The target was the copper resistance protein CopC from Alphaproteobacteria, or possibly one domain of it.

Target sequence: MSSRRFLSLIGAAGALLLVATQADAHARVVATTPAASATVTSTRAIAVTFSDRVAPAFSGLDLVTATGARIGVTSSVSEDGKTISGRTAGALAAGSYTVNWRAASNDGHRMTGTFAFTVR

The starting design was an 86-residue minibinder: SLLERYIRRAEAVHRRIVREGRPFVRPSDRPEFDRDMEERRQFMRETFQRKVAKGQDNVPSFEQILREFEQILRTKTQQYIERAQQ

Modelled complex:
């Protein structure tokens, strides 16, 4: 049995083992609106749905154009606590967009991510 | 200021929950528990500041942060206490 390889895995995997243990306890993204990398003809709504509840005051969305301009988004979290939704004031112009989301699980674990979509 | 009053209230909630919960945390887990509770305290302060930056420095928004912060702390503390019972 190779204890040297096992020790190397434990050394590097020590951080990975801690992450894996925490990952079992935390919400994960299960869906986005629009779907990541989708092309749509129009939308005024964006959303991220998680596998478990997120804390509304500690969670939110930002919308950015391809040139980095921020688009105003009114956001909220659904009654079941699993979906962060945002609406724009008006229809989005044709172009590429990035949604930056942030969330906290019910035990305060921070999560962030992005997804992109295109309006034609 | 309103921000200072709410931060003081949230700090008091943090101190109370940590003091009440820590004796029930497994002794070997207490250093980890202390670090985790400190991280949540810092996250709480950042969250108040984010609301100010968005022009939402008002009572309803700050009350929501305070309520959710207490629930976060109780949930995290309970996880440690349940670990100690296994």

The site on the target comprised a loop running from Ala55 to Phe58 and a pair of strands spanning Arg102 to Arg110, with Asn106 and Asp107 in the turn between them. The binder faced it with its second and third helices.

Every structure and outcome here was predicted by computation, and none was tested in the laboratory. Each step made one edit to the running best, and edits were dropped unless described as kept.

## Step 1: Ile72

The first edit put methionine in place of Ile72, a third-helix residue that lay against the target's Phe58, Asp107 and Gly108. Relative to the starting design, it was predicted to bind better, and it was kept. Methionine touched the same residues, so the contacts alone did not explain the gain. Its longer, flexible side chain may have fitted the space between the target's loops more closely.

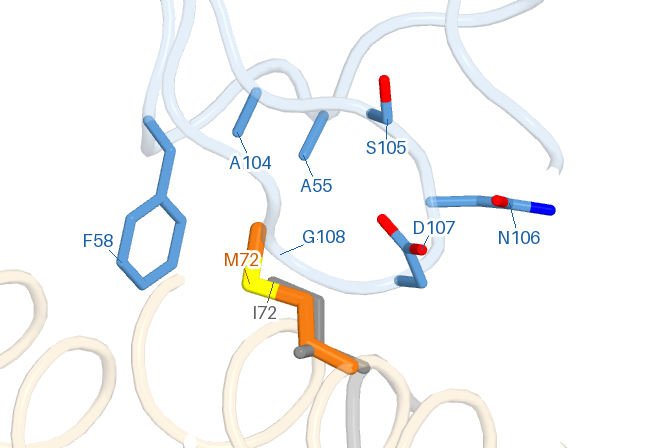
Methionine (orange) in place of Ile72 (gray), with target residues in blue, including Phe58, Asp107 and Gly108. Here and below, any dashes link polar atoms that lie close in one sampled model; some don't hold up in repeat predictions, and the text doesn't count them.

## Step 2: Glu46

Glu46, on the second helix, formed a salt bridge with the target's Arg110. Introduced into this binder, tyrosine in its place was a large setback for predicted binding. No reliable bound arrangement emerged, plausibly because a neutral ring could not replace the carboxylate paired with the arginine.

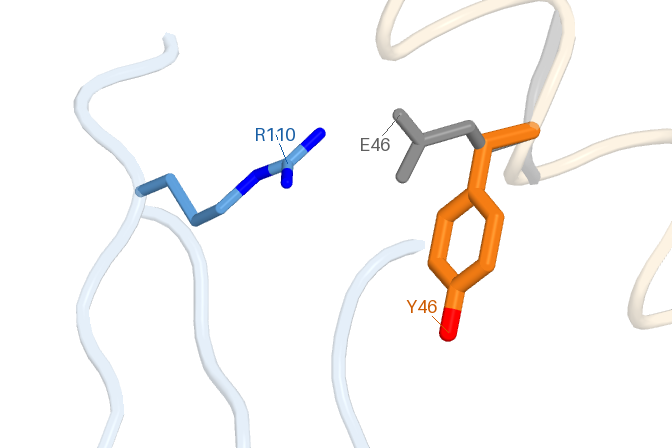
Tyrosine in place of Glu46 near the target's Arg110, overlaid on the earlier pose.

## Step 3: Phe69

Phe69, on the third helix, rested against the target's Phe58. With tyrosine in its place, the binder was expected to bind about as well as before. The ring contact survived, suggesting room for the added hydroxyl. The binder's Arg40 also gained a hydrogen bond to the target's Gly108 backbone, without evident benefit.

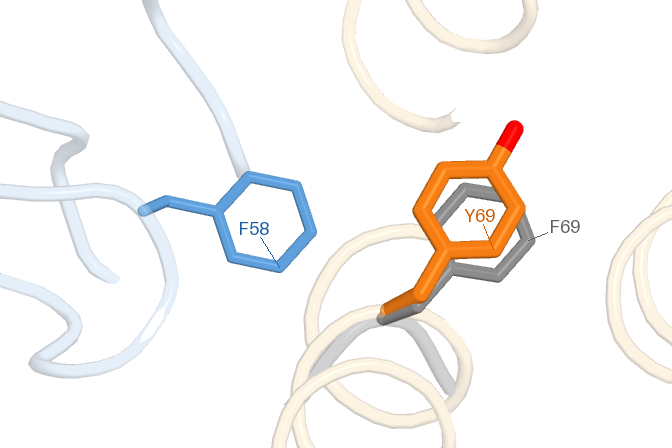
Tyrosine in place of Phe69, beside the target's Phe58.

## Step 4: Met44

This step put lysine in place of Met44, a second-helix residue that only grazed the target's Phe58. Relative to the running best, the variant was predicted to bind far worse. It could not be placed on the target with confidence. So faint a contact hardly explained the loss, though methionine may have supported the binder's own packing.

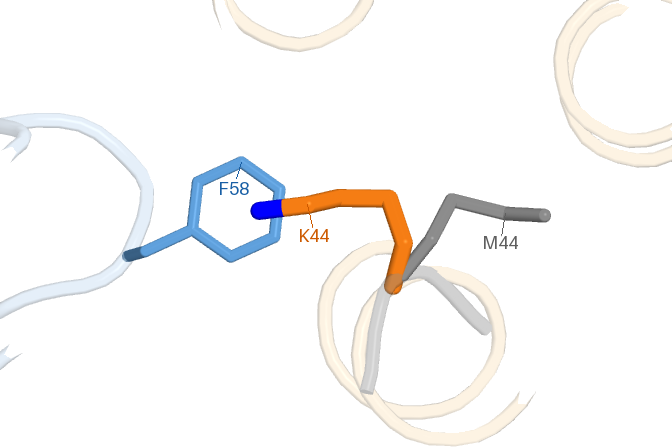
Lysine in place of Met44 near the target's Phe58, overlaid on the earlier pose.

## Step 5: Ile65

Ile65, on the third helix, leaned on the target's Phe58. Methionine in its place was a setback for predicted binding. The new side chain met the target's Ala57 instead, and trading a broad aromatic surface for a small methyl group probably gave poorer hydrophobic packing.

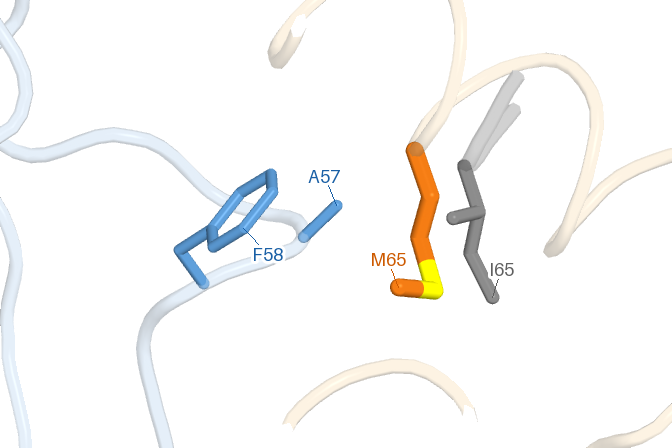
Methionine in place of Ile65, with the target's Ala57 and Phe58.

## Step 6: Met72

Met72 sat against the target's Phe58, Asp107 and Gly108. As for leucine in its place, the binder ended up binding worse in the prediction. Yet leucine kept those contacts and added the target's Ala55 and Asn106, while the binder's Arg40 gained a hydrogen bond to the Gly108 backbone. A short, branched side chain may have fitted less well despite touching more residues.

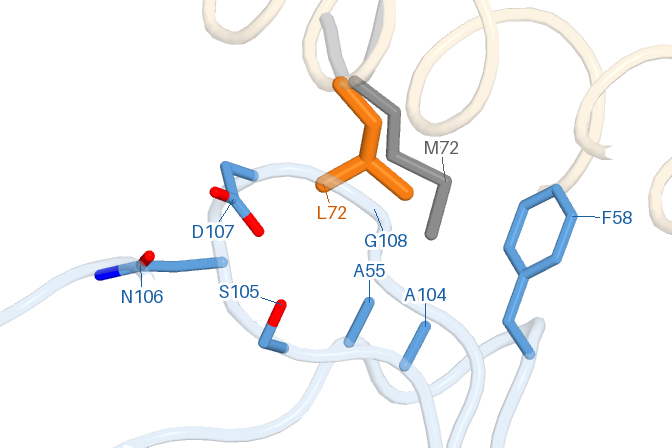
Leucine in place of Met72 near the target's Phe58, Asp107 and Gly108, with the old binder overlaid on the new pose.

## Step 7: Glu46

Next came glutamine in place of Glu46, the binder's salt-bridge partner for the target's Arg110. Relative to the running best, predicted binding was far worse. Glutamine only brushed Arg110, and the binder's Lys76 lost its packing and salt bridge with the target's Asp107. Since glutamine has nearly the shape of glutamate, the missing charge was the likely cause.

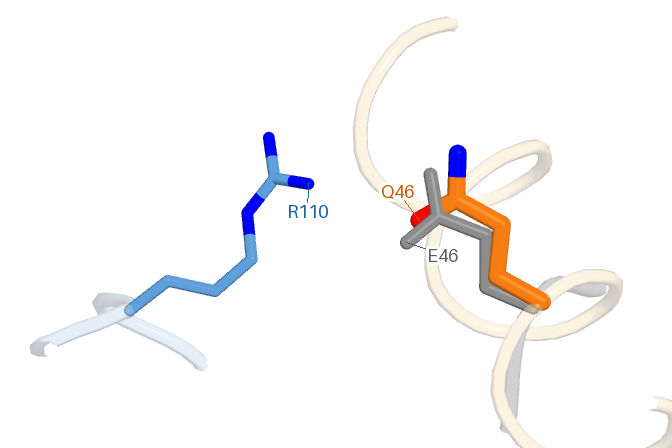
Glutamine in place of Glu46, beside the target's Arg110.

## Step 8: Lys54

Lys54, on the second helix, held its positive charge close to the target's Arg102, which is also positive. Introduced into this binder, aspartate in its place improved predicted binding, and the edit joined Met72 in the running best. Asp54 made no lasting contact with the target, so the gain probably came from relieving repulsion.

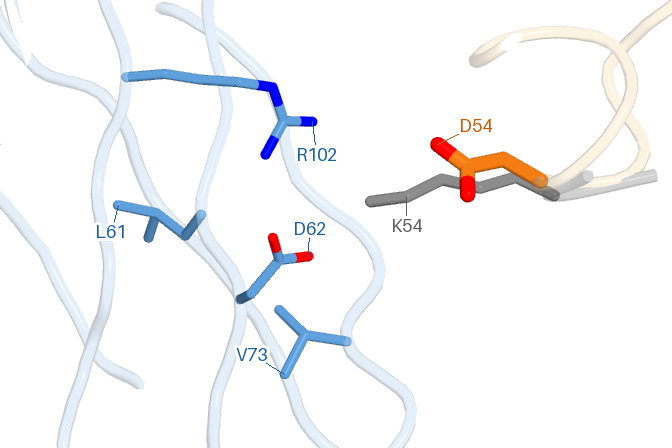
Aspartate in place of Lys54, with the target's Leu61, Asp62, Val73 and Arg102.

## Step 9: Glu82

Glu82, late in the third helix, had no persistent contact with the target. With arginine in its place, the binder was expected to bind about as well as before. Arginine found no partner either, so the reversed charge probably lay too far from the site to matter.

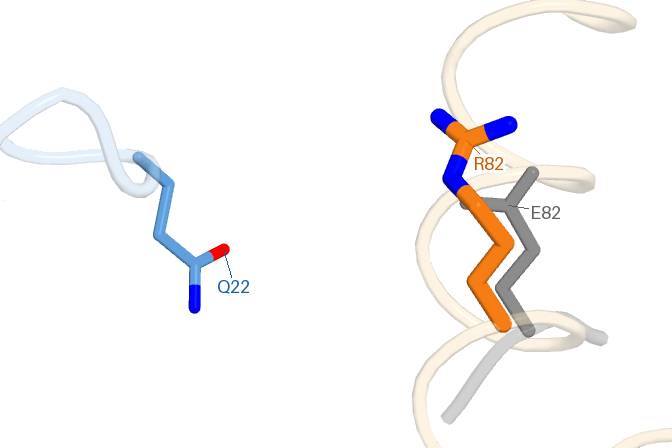
Arginine in place of Glu82, with the target's Gln22.

## Step 10: Lys51

This edit put methionine in place of Lys51, which skimmed the target's Ala57 from the second helix. Relative to the running best, predicted binding was about the same. Methionine made equally faint contact, suggesting that this position at the rim gained little from either charge or hydrophobicity.

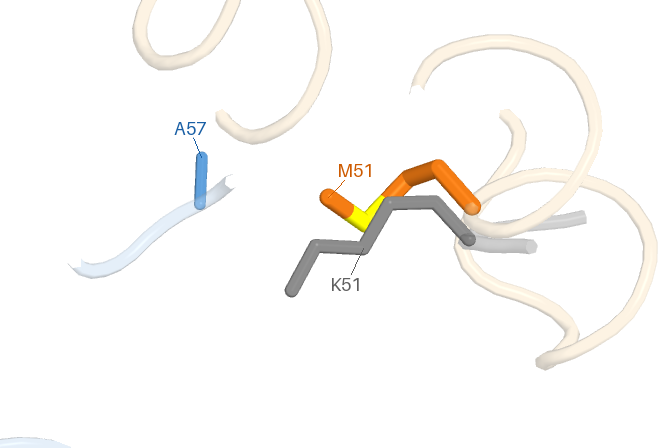
Methionine in place of Lys51, near the target's Ala57.

## Step 11: Phe43

Phe43, on the second helix, nestled against the target's Phe58, Ala104 and Arg110. Histidine in its place was a large setback for predicted binding. The model found no dependable complex. A smaller, more polar ring probably made a poor cover for this largely nonpolar patch.

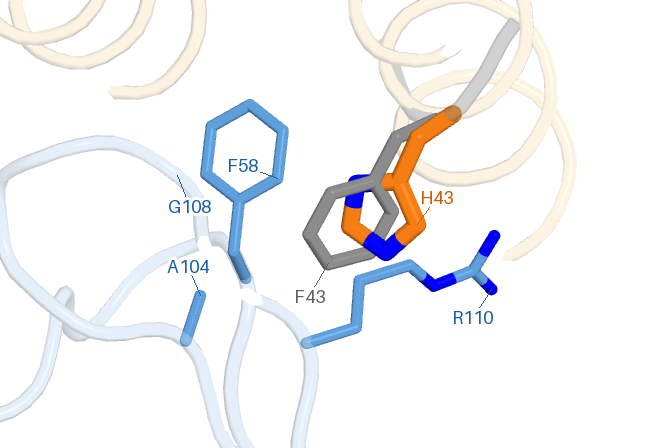
Histidine in place of Phe43 near the target's Phe58, Ala104, Gly108 and Arg110, overlaid on the earlier pose.

## Step 12: Glu82

Glu82 made no sustained contact with the target. As for isoleucine in its place, the binder ended up with about the same predicted binding. Isoleucine also stayed clear, consistent with a position outside the interface.

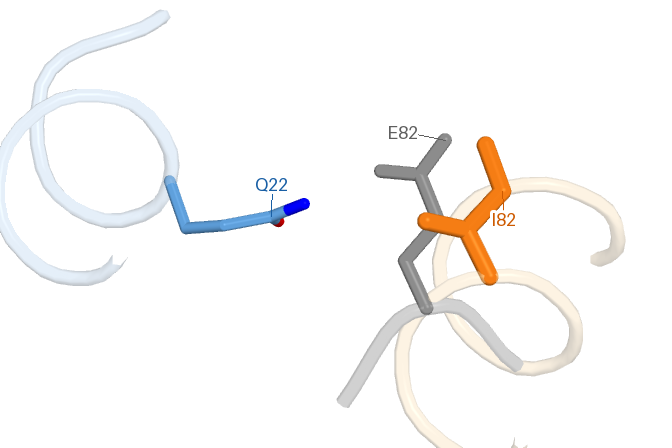
Isoleucine in place of Glu82, with the target's Gln22.

## Step 13: Glu68

Here aspartate went in place of Glu68, which lay along the target's Ala55 to Phe58 from the third helix and hydrogen-bonded to the Ala57 backbone. Relative to the running best, it was predicted to bind about the same. The shorter acid gave up Ala55 and Pro56 but retained the hydrogen bond and its packing with Ala57 and Phe58. The binder's Met44 also settled against Phe58, and Ile65 against Ala57. Keeping the carboxylate apparently mattered more than its reach.

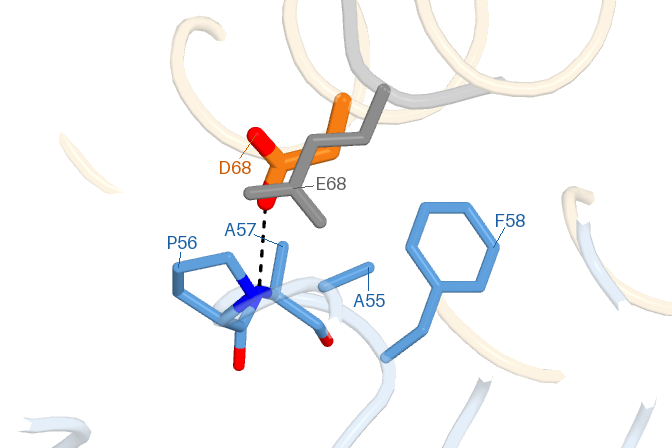
Aspartate in place of Glu68, along the target's Ala55 to Phe58.

## Step 14: Glu68

The next edit put lysine in place of Glu68, the hydrogen-bond partner of the target's Ala57 backbone. Introduced into this binder, it was a large setback for predicted binding. The position of the binder became uncertain. A carboxylate can accept a hydrogen bond from a backbone amide, which lysine's charged amine cannot do, and this probably contributed.

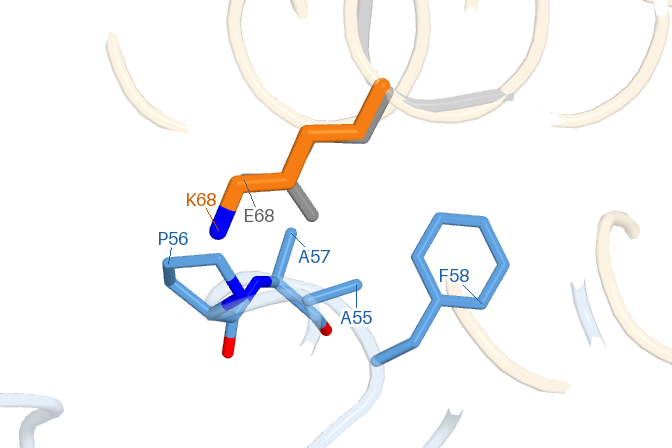
Lysine in place of Glu68 by the target's Ala55 to Phe58, overlaid on the earlier pose.

## Step 15: Arg40

Arg40, on the second helix, hydrogen-bonded to the target's Asp107 backbone and touched Gly108. With glutamate in its place, the binder was expected to bind worse. The Gly108 contact remained, but the hydrogen bond vanished, as did the packing and salt bridge between the binder's Lys76 and Asp107. The binder's Lys51 moved against the target's Ala57. An acid cannot donate to a backbone carbonyl and may also have repelled Asp107.

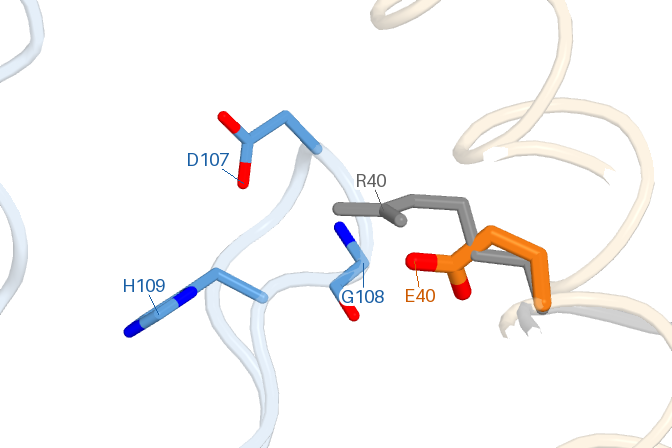
Glutamate in place of Arg40, with the target's Asp107, Gly108 and His109.

## Step 16: Glu68

This step put arginine in place of Glu68, against the target's Ala55 to Phe58 loop. Relative to the running best, the variant was predicted to bind far worse. As with lysine, no trustworthy complex resulted, reinforcing the inference that this loop wanted a hydrogen-bond acceptor rather than a long cation.

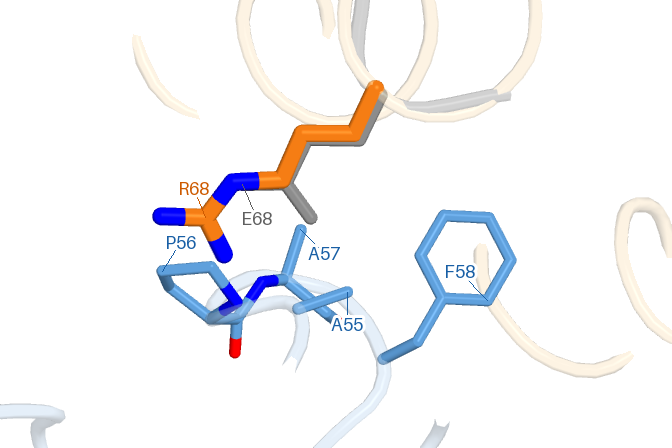
Arginine in place of Glu68 by the target's Ala55 to Phe58, overlaid on the earlier pose.

## Step 17: Glu46

Methionine was then tried in place of Glu46, which paired with the target's Arg110. The edit was a large setback for predicted binding. Methionine scarcely reached Arg110, and the binder's Lys76 again lost its hold on the target's Asp107. Aromatic, polar and aliphatic replacements had all fared badly, pointing to a need for the negative charge.

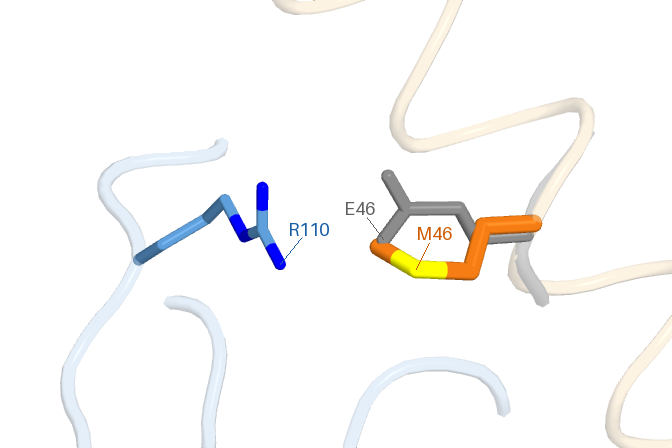
Methionine in place of Glu46, beside the target's Arg110.

## Step 18: Met44

Met44 made only glancing contact with the target's Phe58. As for tyrosine in its place, the binder ended up binding far worse in the prediction. Tyrosine's contact was just as faint, leaving the loss unexplained by the interface. Like lysine, it may have disturbed the packing of the binder's helices.

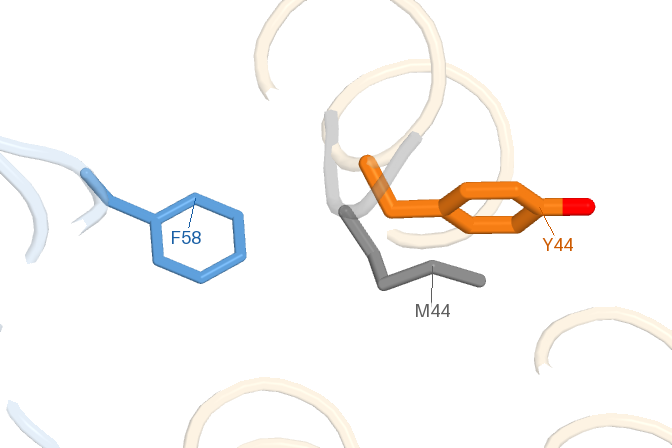
Tyrosine in place of Met44, near the target's Phe58.

## Step 19: Met72

This edit put phenylalanine in place of Met72, which met the target's Phe58, Asp107 and Gly108. Relative to the running best, predicted binding was about the same. The ring kept those contacts and also reached the target's Ala55, Ala104 and Asn106. It may have filled the space about as well as methionine, with both reaching farther than isoleucine or leucine.

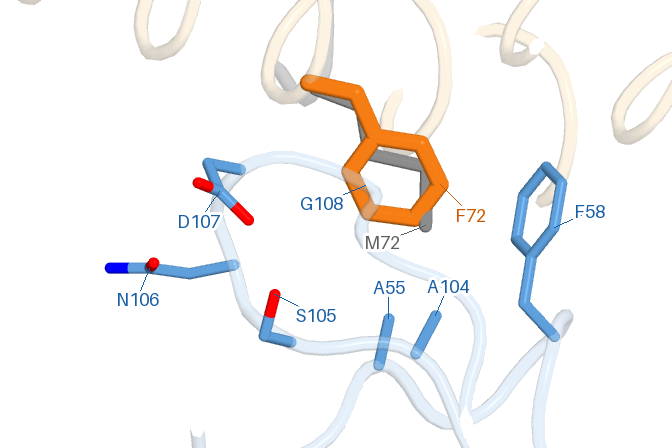
Phenylalanine in place of Met72, among the target's Ala55, Phe58 and Ala104 to Gly108.

## The design and its target

The best design carried methionine in place of Ile72 and aspartate in place of Lys54. It was predicted to bind far better than the start, with a confidently modelled interface.

Final sequence: SLLERYIRRAEAVHRRIVREGRPFVRPSDRPEFDRDMEERRQFMRETFQRKVADGQDNVPSFEQILREFEQMLRTKTQQYIERAQQ

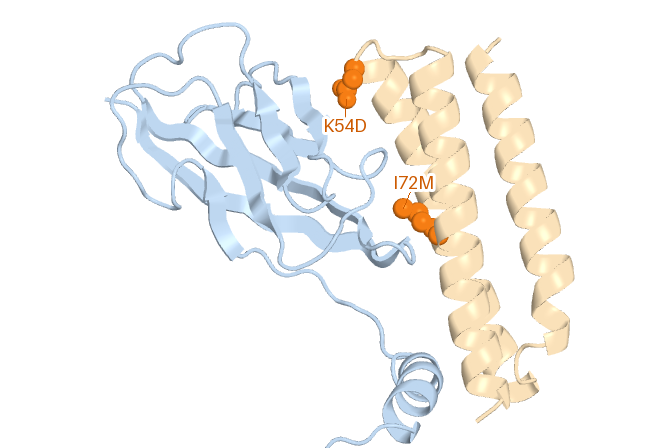
The final complex, with the target in pale blue, the binder in pale orange and the changed side chains as orange spheres.

The predictions favored hydrophobic cover around the target's Phe58: phenylalanine at binder position 43, isoleucine at 65, and methionine or phenylalanine at 72. Methionine was also preferred at 44, despite its faint contact.

Around that patch, they favored glutamate at binder position 46 for the target's Arg110, either acid at 68 for the Ala57 backbone, and arginine at 40 for the Asp107 backbone. The binder's Lys76 and Gln79 also held Asp107, though neither was edited. Aspartate was preferred to lysine at 54, near the target's Arg102, while positions 51, 69 and 82 tolerated the edits tried.

The choices to avoid, by these predictions, were a neutral residue at 46, a positive charge at 68 or 54, glutamate at 40, histidine at 43, lysine or tyrosine at 44, methionine at 65, and a short, branched side chain at 72.